# Side-chain replacements in a minibinder against an Actinocorallia protein

The target is the DUF6968 domain-containing protein from Actinocorallia.

Target sequence: MNVIARRVLQLHDVDGQGVGDVVVSIGQPYLDPEGEGEWACPYAIEGLGEWDGQYQIAGEDAVQALQLVQGVIWGVLTGSEMSHRLRLWGRPDLGFPSPFHRVRVVHEPASNSAYIGFSGVFDHDGDAVDQLELDGRDGELAAILDFAHSGELVGIELFDAAVRLPEGMRQRTHPAEP

Starting minibinder: MKKLLRELKRYLEAGEIYHRPDVLPVIKEVVKEEEDEEKKEEIKKLKKELMKAIMKGDDKEAQETLEEIIEILE

Here is the predicted structure of the unmutated complex.
Amino acid sequence: MNVIARRVLQLHDVDGQGVGDVVVSIGQPYLDPEGEGEWACPYAIEGLGEWDGQYQIAGEDAVQALQLVQGVIWGVLTGSEMSHRLRLWGRPDLGFPSPFHRVRVVHEPASNSAYIGFSGVFDHDGDAVDQLELDGRDGELAAILDFAHSGELVGIELFDAAVRLPEGMRQRTHPAEP
Amino acid sequence: MKKLLRELKRYLEAGEIYHRPDVLPVIKEVVKEEEDEEKKEEIKKLKKELMKAIMKGDDKEAQETLEEIIEILE
Repeated sequence: MNVIARRVLQLHDVDGQGVGDVVVSIGQPYLDPEGEGEWACPYAIEGLGEWDGQYQIAGEDAVQALQLVQGVIWGVLTGSEMSHRLRLWGRPDLGFPSPFHRVRVVHEPASNSAYIGFSGVFDHDGDAVDQLELDGRDGELAAILDFAHSGELVGIELFDAAVRLPEGMRQRTHPAEP
Repeated sequence: MKKLLRELKRYLEAGEIYHRPDVLPVIKEVVKEEEDEEKKEEIKKLKKELMKAIMKGDDKEAQETLEEIIEILE
């Protein structure tokens, strides 16, 4: 494997003490000579016990293989029993993207509201044919669920965002960026 | 649990399980919510098998393992 990217995570014990490193290595995608025109992106995990090893993920081209491998790493680290013990630079966010879901958060401080989109595109068809209003414990409107004509949930309008929107989403949303 | 089971069935119907590794956090939540200790331990074992299949990009094994998890929950 020709390593092109490497990330070192910290593994902590139940008392919060660092007990070792977890090393994730991503290799250069290559055209799989045994595939049917598929590309393979190799990767390796070291220091995560039974999950240690060298693996590869197939894609339709080099770009897709590289994208898919990052999603697999994200899923394995997030879904593992050790997920709560992993840190990146002291933080629980390990910095691997979830490649299969885009959640767009648009915070509007002036109206004290936020929008959370689940479709993975900034534009939904604009025709929210069904809406479900949800009241908070105080009886005030807390959220509106927007459904497309298909019946799919395309987004959530969140009110009183100063209280209801998680702090991490507020700090990472750039003001007035369409 | 009904919402989580429905979500797992959607992953199975979509196919290409290793393209959708976010199924793993969902099963992690299934394990937390399951109160039957025998089912819980069985699902934990199958989750490990599913994780290995996803890590290898073995979609056939991943699909079969996800089917077994769904059968336990039904």

Every structure and outcome here comes from calculation, not from a laboratory measurement.

## 1. What does K56R do?

K56R leaves predicted affinity about level, so the starting design remains the reference, meaning the best design so far. On the binder's third helix, K56 only grazes target Y55 and Q56. Arginine keeps the positive charge and adds just a faint touch on target I57.

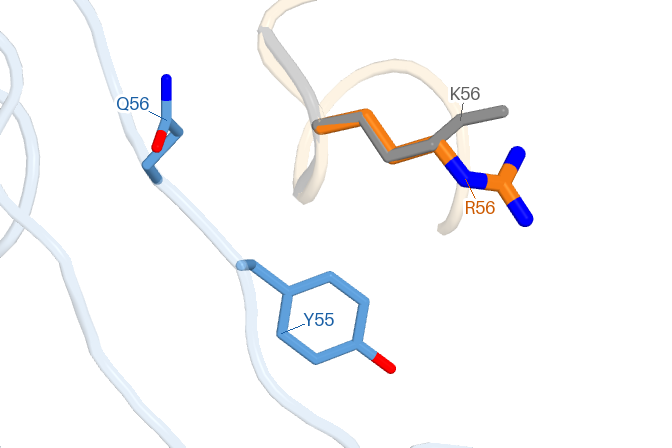
K56R near target Y55 and Q56, with the old binder laid onto the new pose, the old side chain gray, the new one orange and target residues blue. These views use one predicted model apiece and draw its polar contacts as dashes; the text follows the consensus of the predictions, so the two can differ.

## 2. How does D22E/K56R fare?

D22E/K56R is favored by the calculation and becomes the reference. In the binder's second helix, D22 rests against target W74, while E22 reaches target P99 as well. Binder R56 stays peripheral. Since K56R alone makes little difference, the gain probably comes from glutamate, which carries the same charge on a chain one carbon longer.

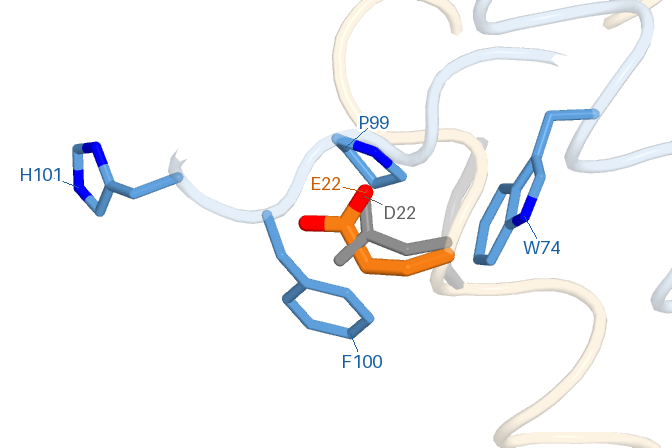
D22E beside target W74, P99, F100 and H101.

## 3. What happens with E22W?

With E22W, predicted affinity falls steeply, and the reference stands. Binder E22 lies against target W74 and P99, but the variant cannot be placed reliably on the target. A large, rigid indole may not fit where the flexible acid does, though there are no trustworthy new contacts to confirm this.

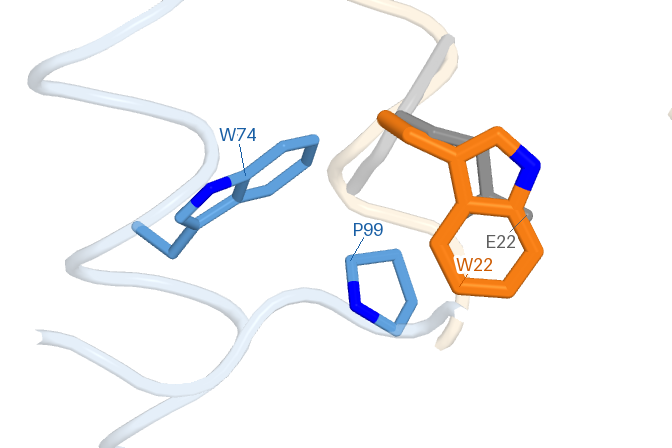
E22W near target W74 and P99, with the variant laid onto the earlier design's pose.

## 4. What is the effect of P25Y?

P25Y raises predicted affinity and is carried forward. Binder P25, in the second helix, contacts target W74 and T78. Tyrosine keeps both, adds a hydrogen bond to T78 and reaches target F100. The aromatic ring plausibly suits this aromatic patch, and removing a proline may also ease the helix.

Elsewhere, binder R10, P21 and M51 gain contacts with target F122, W74 and G79, respectively. Binder L24 loses target V76, and binder K28 loses target G79 and its hydrogen bond to the T78 backbone.

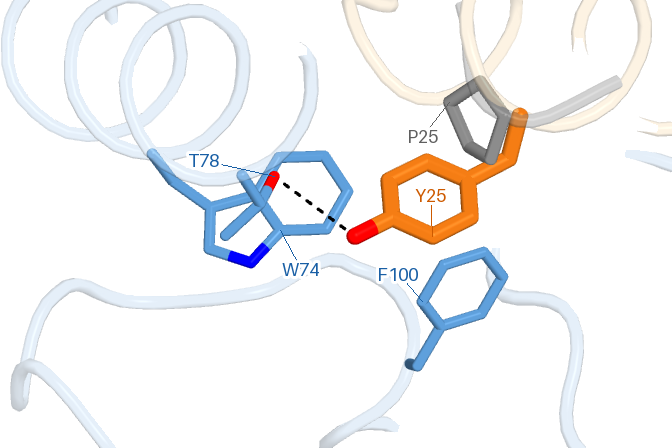
P25Y with target W74, T78 and F100, the old binder laid onto the new pose.

## 5. Where does Y25N/I54A lead?

Y25N/I54A is strongly disfavored by the calculation and is dropped. In the reference, binder Y25 meets target W74, T78 and F100, and I54 on the binder's third helix covers target V72. The variant has no dependable binding pose. Both replacements remove nonpolar surface, a likely cost, but their shares of the loss cannot be separated.

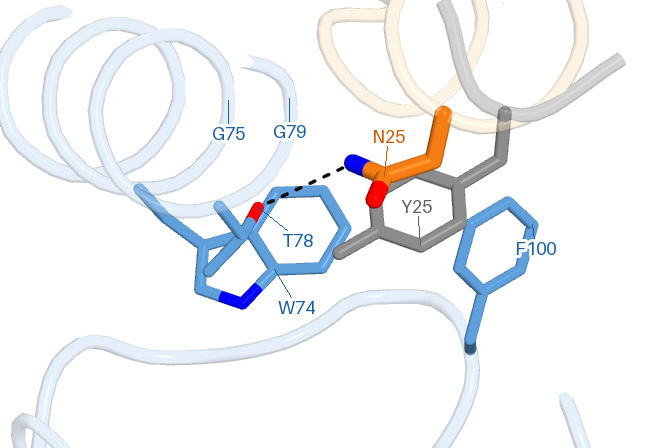
Y25N among target W74, G75, T78, G79 and F100.

## 6. What comes of R20G?

Predicted affinity falls sharply with R20G, so the reference is kept. R20, in the loop before the binder's second helix, only brushes target F122, and glycine makes no lasting contact. The larger losses are nearby: binder Y18 leaves target I57 and its hydrogen bond to the A58 backbone, and binder E22 leaves target W74. Glycine's flexibility may unsettle the loop that positions these neighbors.

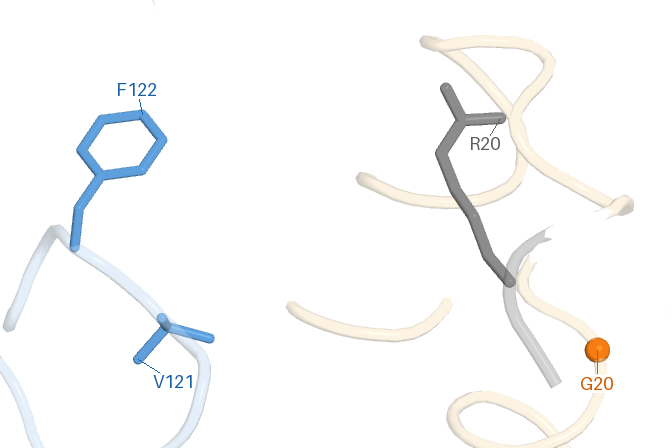
R20G near target V121 and F122.

## 7. How does P21G/Q63E compare?

The calculation disfavors P21G/Q63E, and neither replacement is retained. P21, at the start of the binder's second helix, sits against target G71 and W74, whereas glycine merely skims these and target G75. Position 63, in the binder's fourth helix, has no stable target contact before or after.

The pose shifts. Binder K28 gains hydrogen bonds to target S83 and the T78 backbone, but binder Y18 loses target I57 and A58, and binder E22 loses target W74. This round alone cannot assign the loss to either replacement.

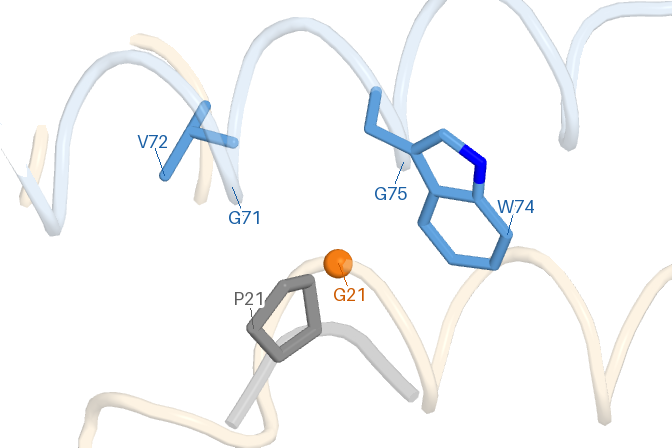
P21G beside target G71, V72, W74 and G75.

## 8. What does P21G do alone?

P21G lowers predicted affinity by itself, and the reference keeps its proline. Close contact with target G71 and W74 again becomes a light touch, and the binder moves. Its Y18 trades target I57 and A58 for L68 and a hydrogen bond to Q64, while its R10 leaves target F122. Q63E is therefore not needed for a loss. Proline probably supplies both a compact contact surface and a rigid start to the helix.

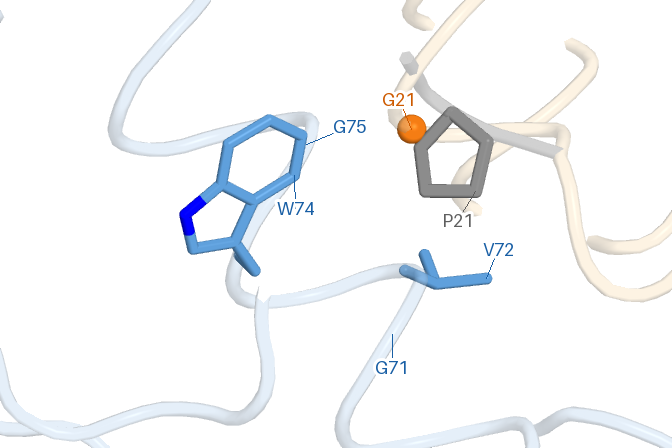
P21G with target G71, V72, W74 and G75.

## 9. What follows from K3Y?

K3Y makes no appreciable difference to predicted affinity and is not adopted. On the binder's first helix, K3 grazes target G126, and tyrosine instead grazes target A128 and H149. Neither side chain seems engaged enough to matter.

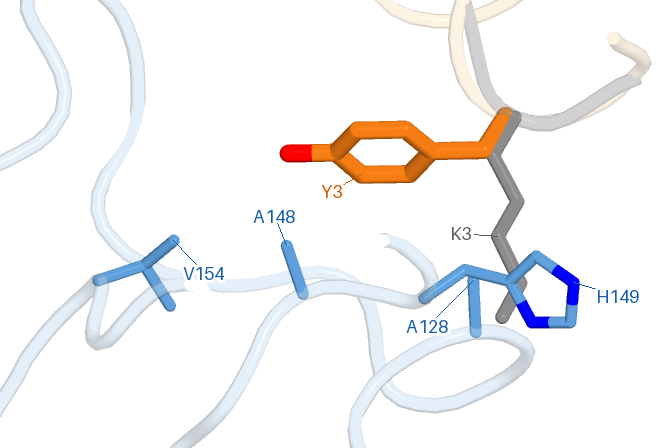
K3Y near target A128, A148, H149 and V154, with the old binder laid onto the new pose.

## 10. How does E22Q/Y25E turn out?

E22Q/Y25E brings a large fall in predicted affinity and is discarded. Binder E22 and Y25 together cover target W74, T78, P99 and F100 in the reference, but no reliable pose emerges for the variant. The pair removes a charge at 22 and swaps an aromatic ring for a carboxylate at 25. Losing the ring on this largely nonpolar patch is a plausible cause, although neither replacement is tested alone.

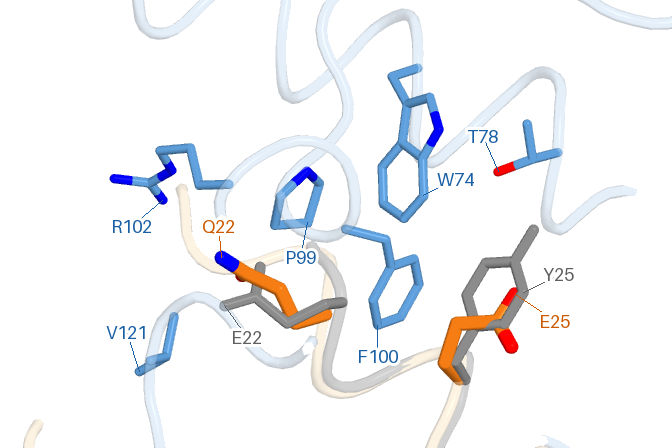
E22Q/Y25E near target W74, T78, P99 and F100, with the variant laid onto the earlier design's pose.

## 11. What happens with I27A/I54V?

Predicted affinity rises with I27A/I54V, which becomes the reference. Position 27, in the binder's second helix, makes no persistent target contact as either residue. Binder V54 covers target V72 just as isoleucine does.

The changes appear elsewhere. Binder K28 gains contact with target G79 and hydrogen bonds to target S83 and the T78 backbone, while binder R10 leaves target F122 and binder Y25 leaves target W74. The smaller side chains may let the helices settle differently, but the credit belongs to the pair.

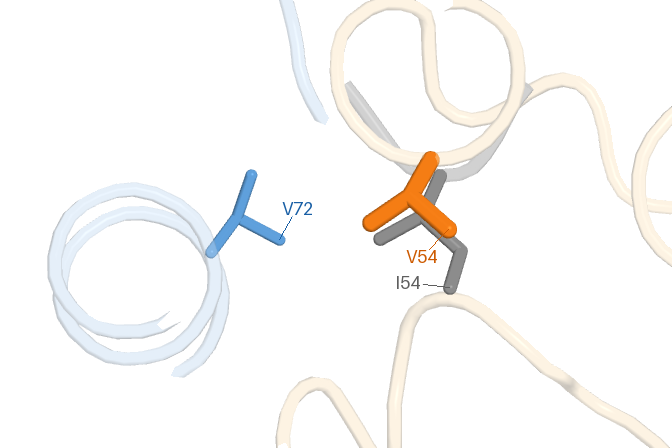
I54V beside target V72.

## 12. What is the effect of E7Y/V54P?

E7Y/V54P is heavily disfavored by the calculation, leaving the reference in place. Beforehand, E7 on the binder's first helix lightly touches target F122, and binder V54 rests on target V72. Afterward, the pose is too uncertain to read. Proline inside the third helix removes a backbone hydrogen bond donor and could distort that helix, though E7Y may also contribute.

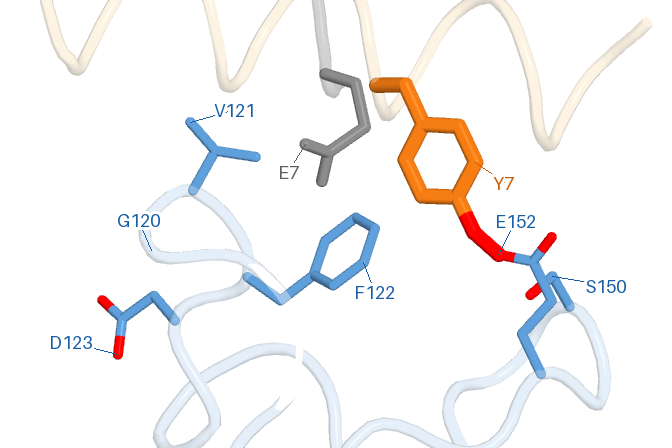
E7Y near target G120, V121, F122 and D123.

## 13. How does E7V fare?

Predicted affinity falls with E7V, and it is set aside. Valine turns a glancing touch on target F122 into closer packing, and binder P21 gains target V72. These added contacts do not explain the loss.

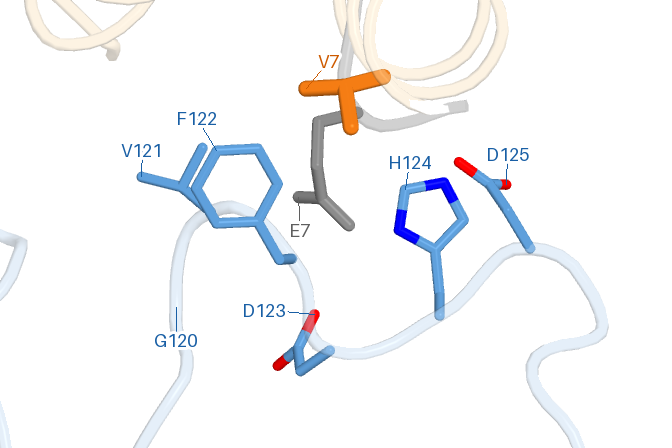
E7V alongside target G120, V121, F122 and D123.

## 14. What comes of M55R?

M55R is disfavored by the calculation, so methionine stays. In the binder's third helix, M55 nestles against target W51, Y55 and V76 and makes a backbone hydrogen bond to target Y43. Arginine keeps all but V76 and adds hydrogen bonds to target Y55 and the E50 backbone, while binder K48 loses its packing against target E50. The new bonds apparently do not repay the lost packing and the cost of putting a charge in a mostly hydrophobic site.

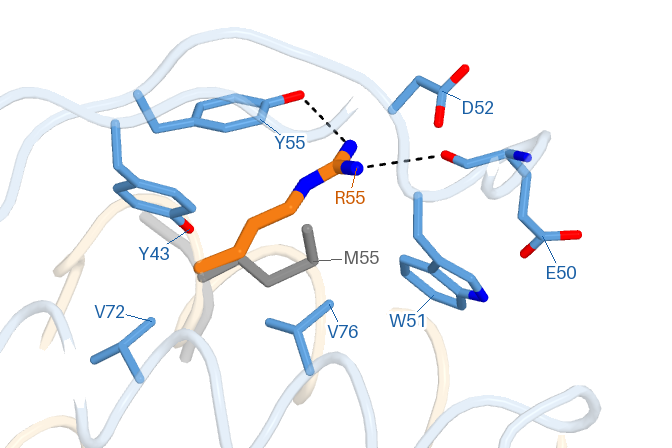
M55R among target Y43, E50, W51, Y55 and V76.

## 15. Where does H19K/M55I lead?

H19K/M55I sends predicted affinity far down and is not kept. Binder loop residue 19 still contacts target L68, and binder I55 retains target Y43, W51, Y55 and V76. Binder K3 and P21 even gain target E152 and V72, respectively, so the contacts leave the fall unexplained. Lysine's charge beside a leucine or isoleucine's branched shape could be responsible.

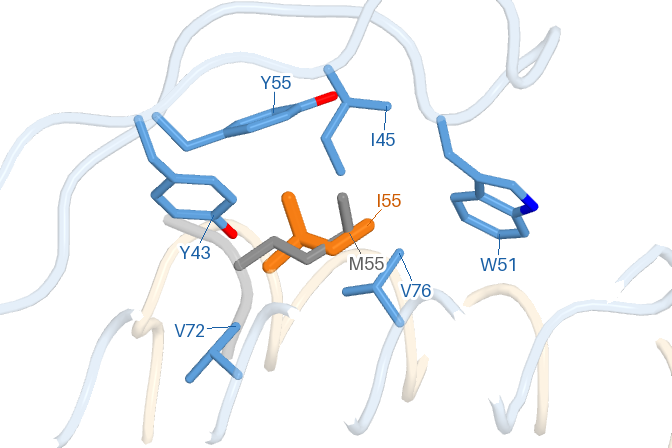
M55I among target Y43, I45, W51, Y55, V72 and V76.

## 16. What does E22K do?

The calculation disfavors E22K, and the reference holds. Binder E22 now lies against target W74, P99 and F100, whereas lysine exchanges W74 for target V121 as the pose shifts. Binder Y18 loses target I57 and A58, and binder I17 and Y18 take over target L68 from binder H19. Reversing the charge seems to move the binder into a less suitable position.

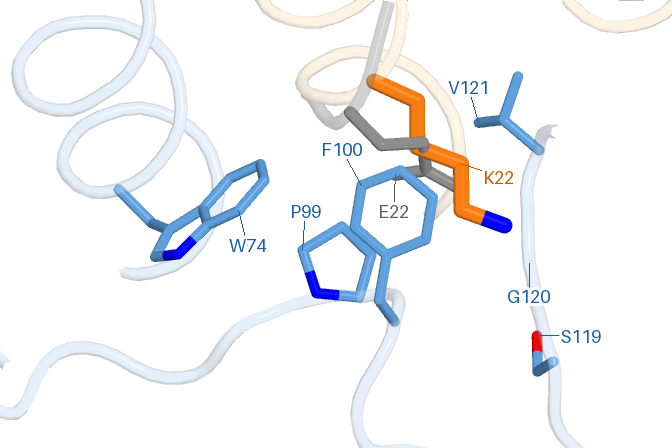
E22K near target W74, P99, F100 and V121.

## 17. How does E7L compare?

With E7L, predicted affinity is essentially unchanged, and the reference stays. A faint contact with target F122 gives way to one with target G120, and binder R6 gains a salt bridge to target D123. Leucine suits helices better than valine does, which may explain why it is tolerated here while E7V is disfavored.

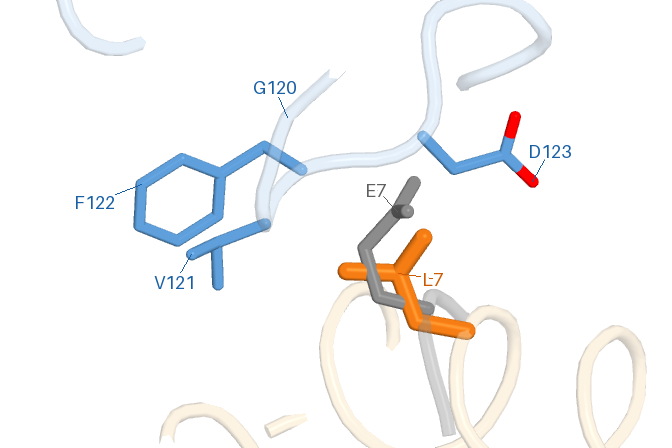
E7L near target G120, V121, F122 and D123.

## Which design comes out best?

The reference from round 11 is the best overall. It carries D22E/P25Y/I27A/I54V/K56R, its modelled interface is confident, and its predicted affinity is far above that of the start.

Final sequence: MKKLLRELKRYLEAGEIYHRPEVLYVAKEVVKEEEDEEKKEEIKKLKKELMKAVMRGDDKEAQETLEEIIEILE

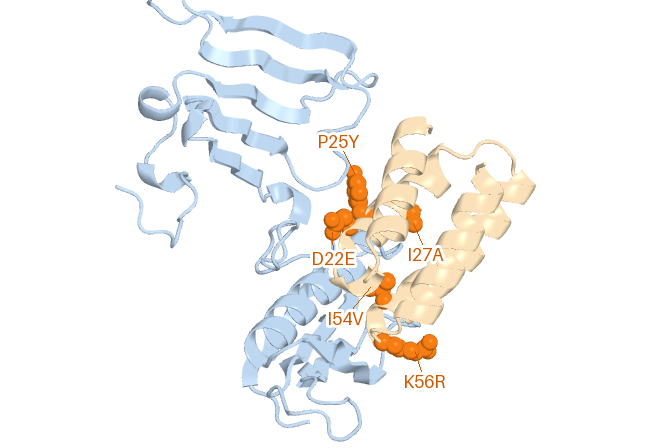
The whole final complex, with the target pale blue, the binder pale orange and side chains that differ from the start as orange spheres.

## What does this target want from a binder?

The predictions favor a second helix fitted closely to the target's G71 to G79 stretch and the nearby P99 and F100. On the binder, that means proline at 21, glutamate at 22 and tyrosine at 25. Binder L24 covers target G75, and binder K28 hydrogen bonds to target T78 and S83, though neither is varied.

On the binder's third helix, they favor nonpolar side chains: methionine at 55 against target W51, Y55 and V76, and valine at 54, paired with alanine at 27, against target V72. Binder M51 shares this hydrophobic surface, while binder K48 forms a salt bridge with target E50 and binder K47 bonds to the target G79 backbone. These three are also untested.

In the binder's loop, the favored designs hold Y18 against target I57 and A58, and H19 against target L68. Every variant seen to lose those Y18 contacts is disfavored. Replacements at binder positions 3 and 7 bring no gain, nor does K56R alone.

The predictions argue against glycine at binder position 20 or 21, tryptophan or lysine at 22, arginine at 55 and valine at 7. They also argue against Y25N/I54A, E22Q/Y25E, E7Y/V54P and H19K/M55I, each judged only as a pair. Extra contacts do not ensure higher predicted affinity, and they appear to help most when the loop and the hydrophobic contacts stay in place.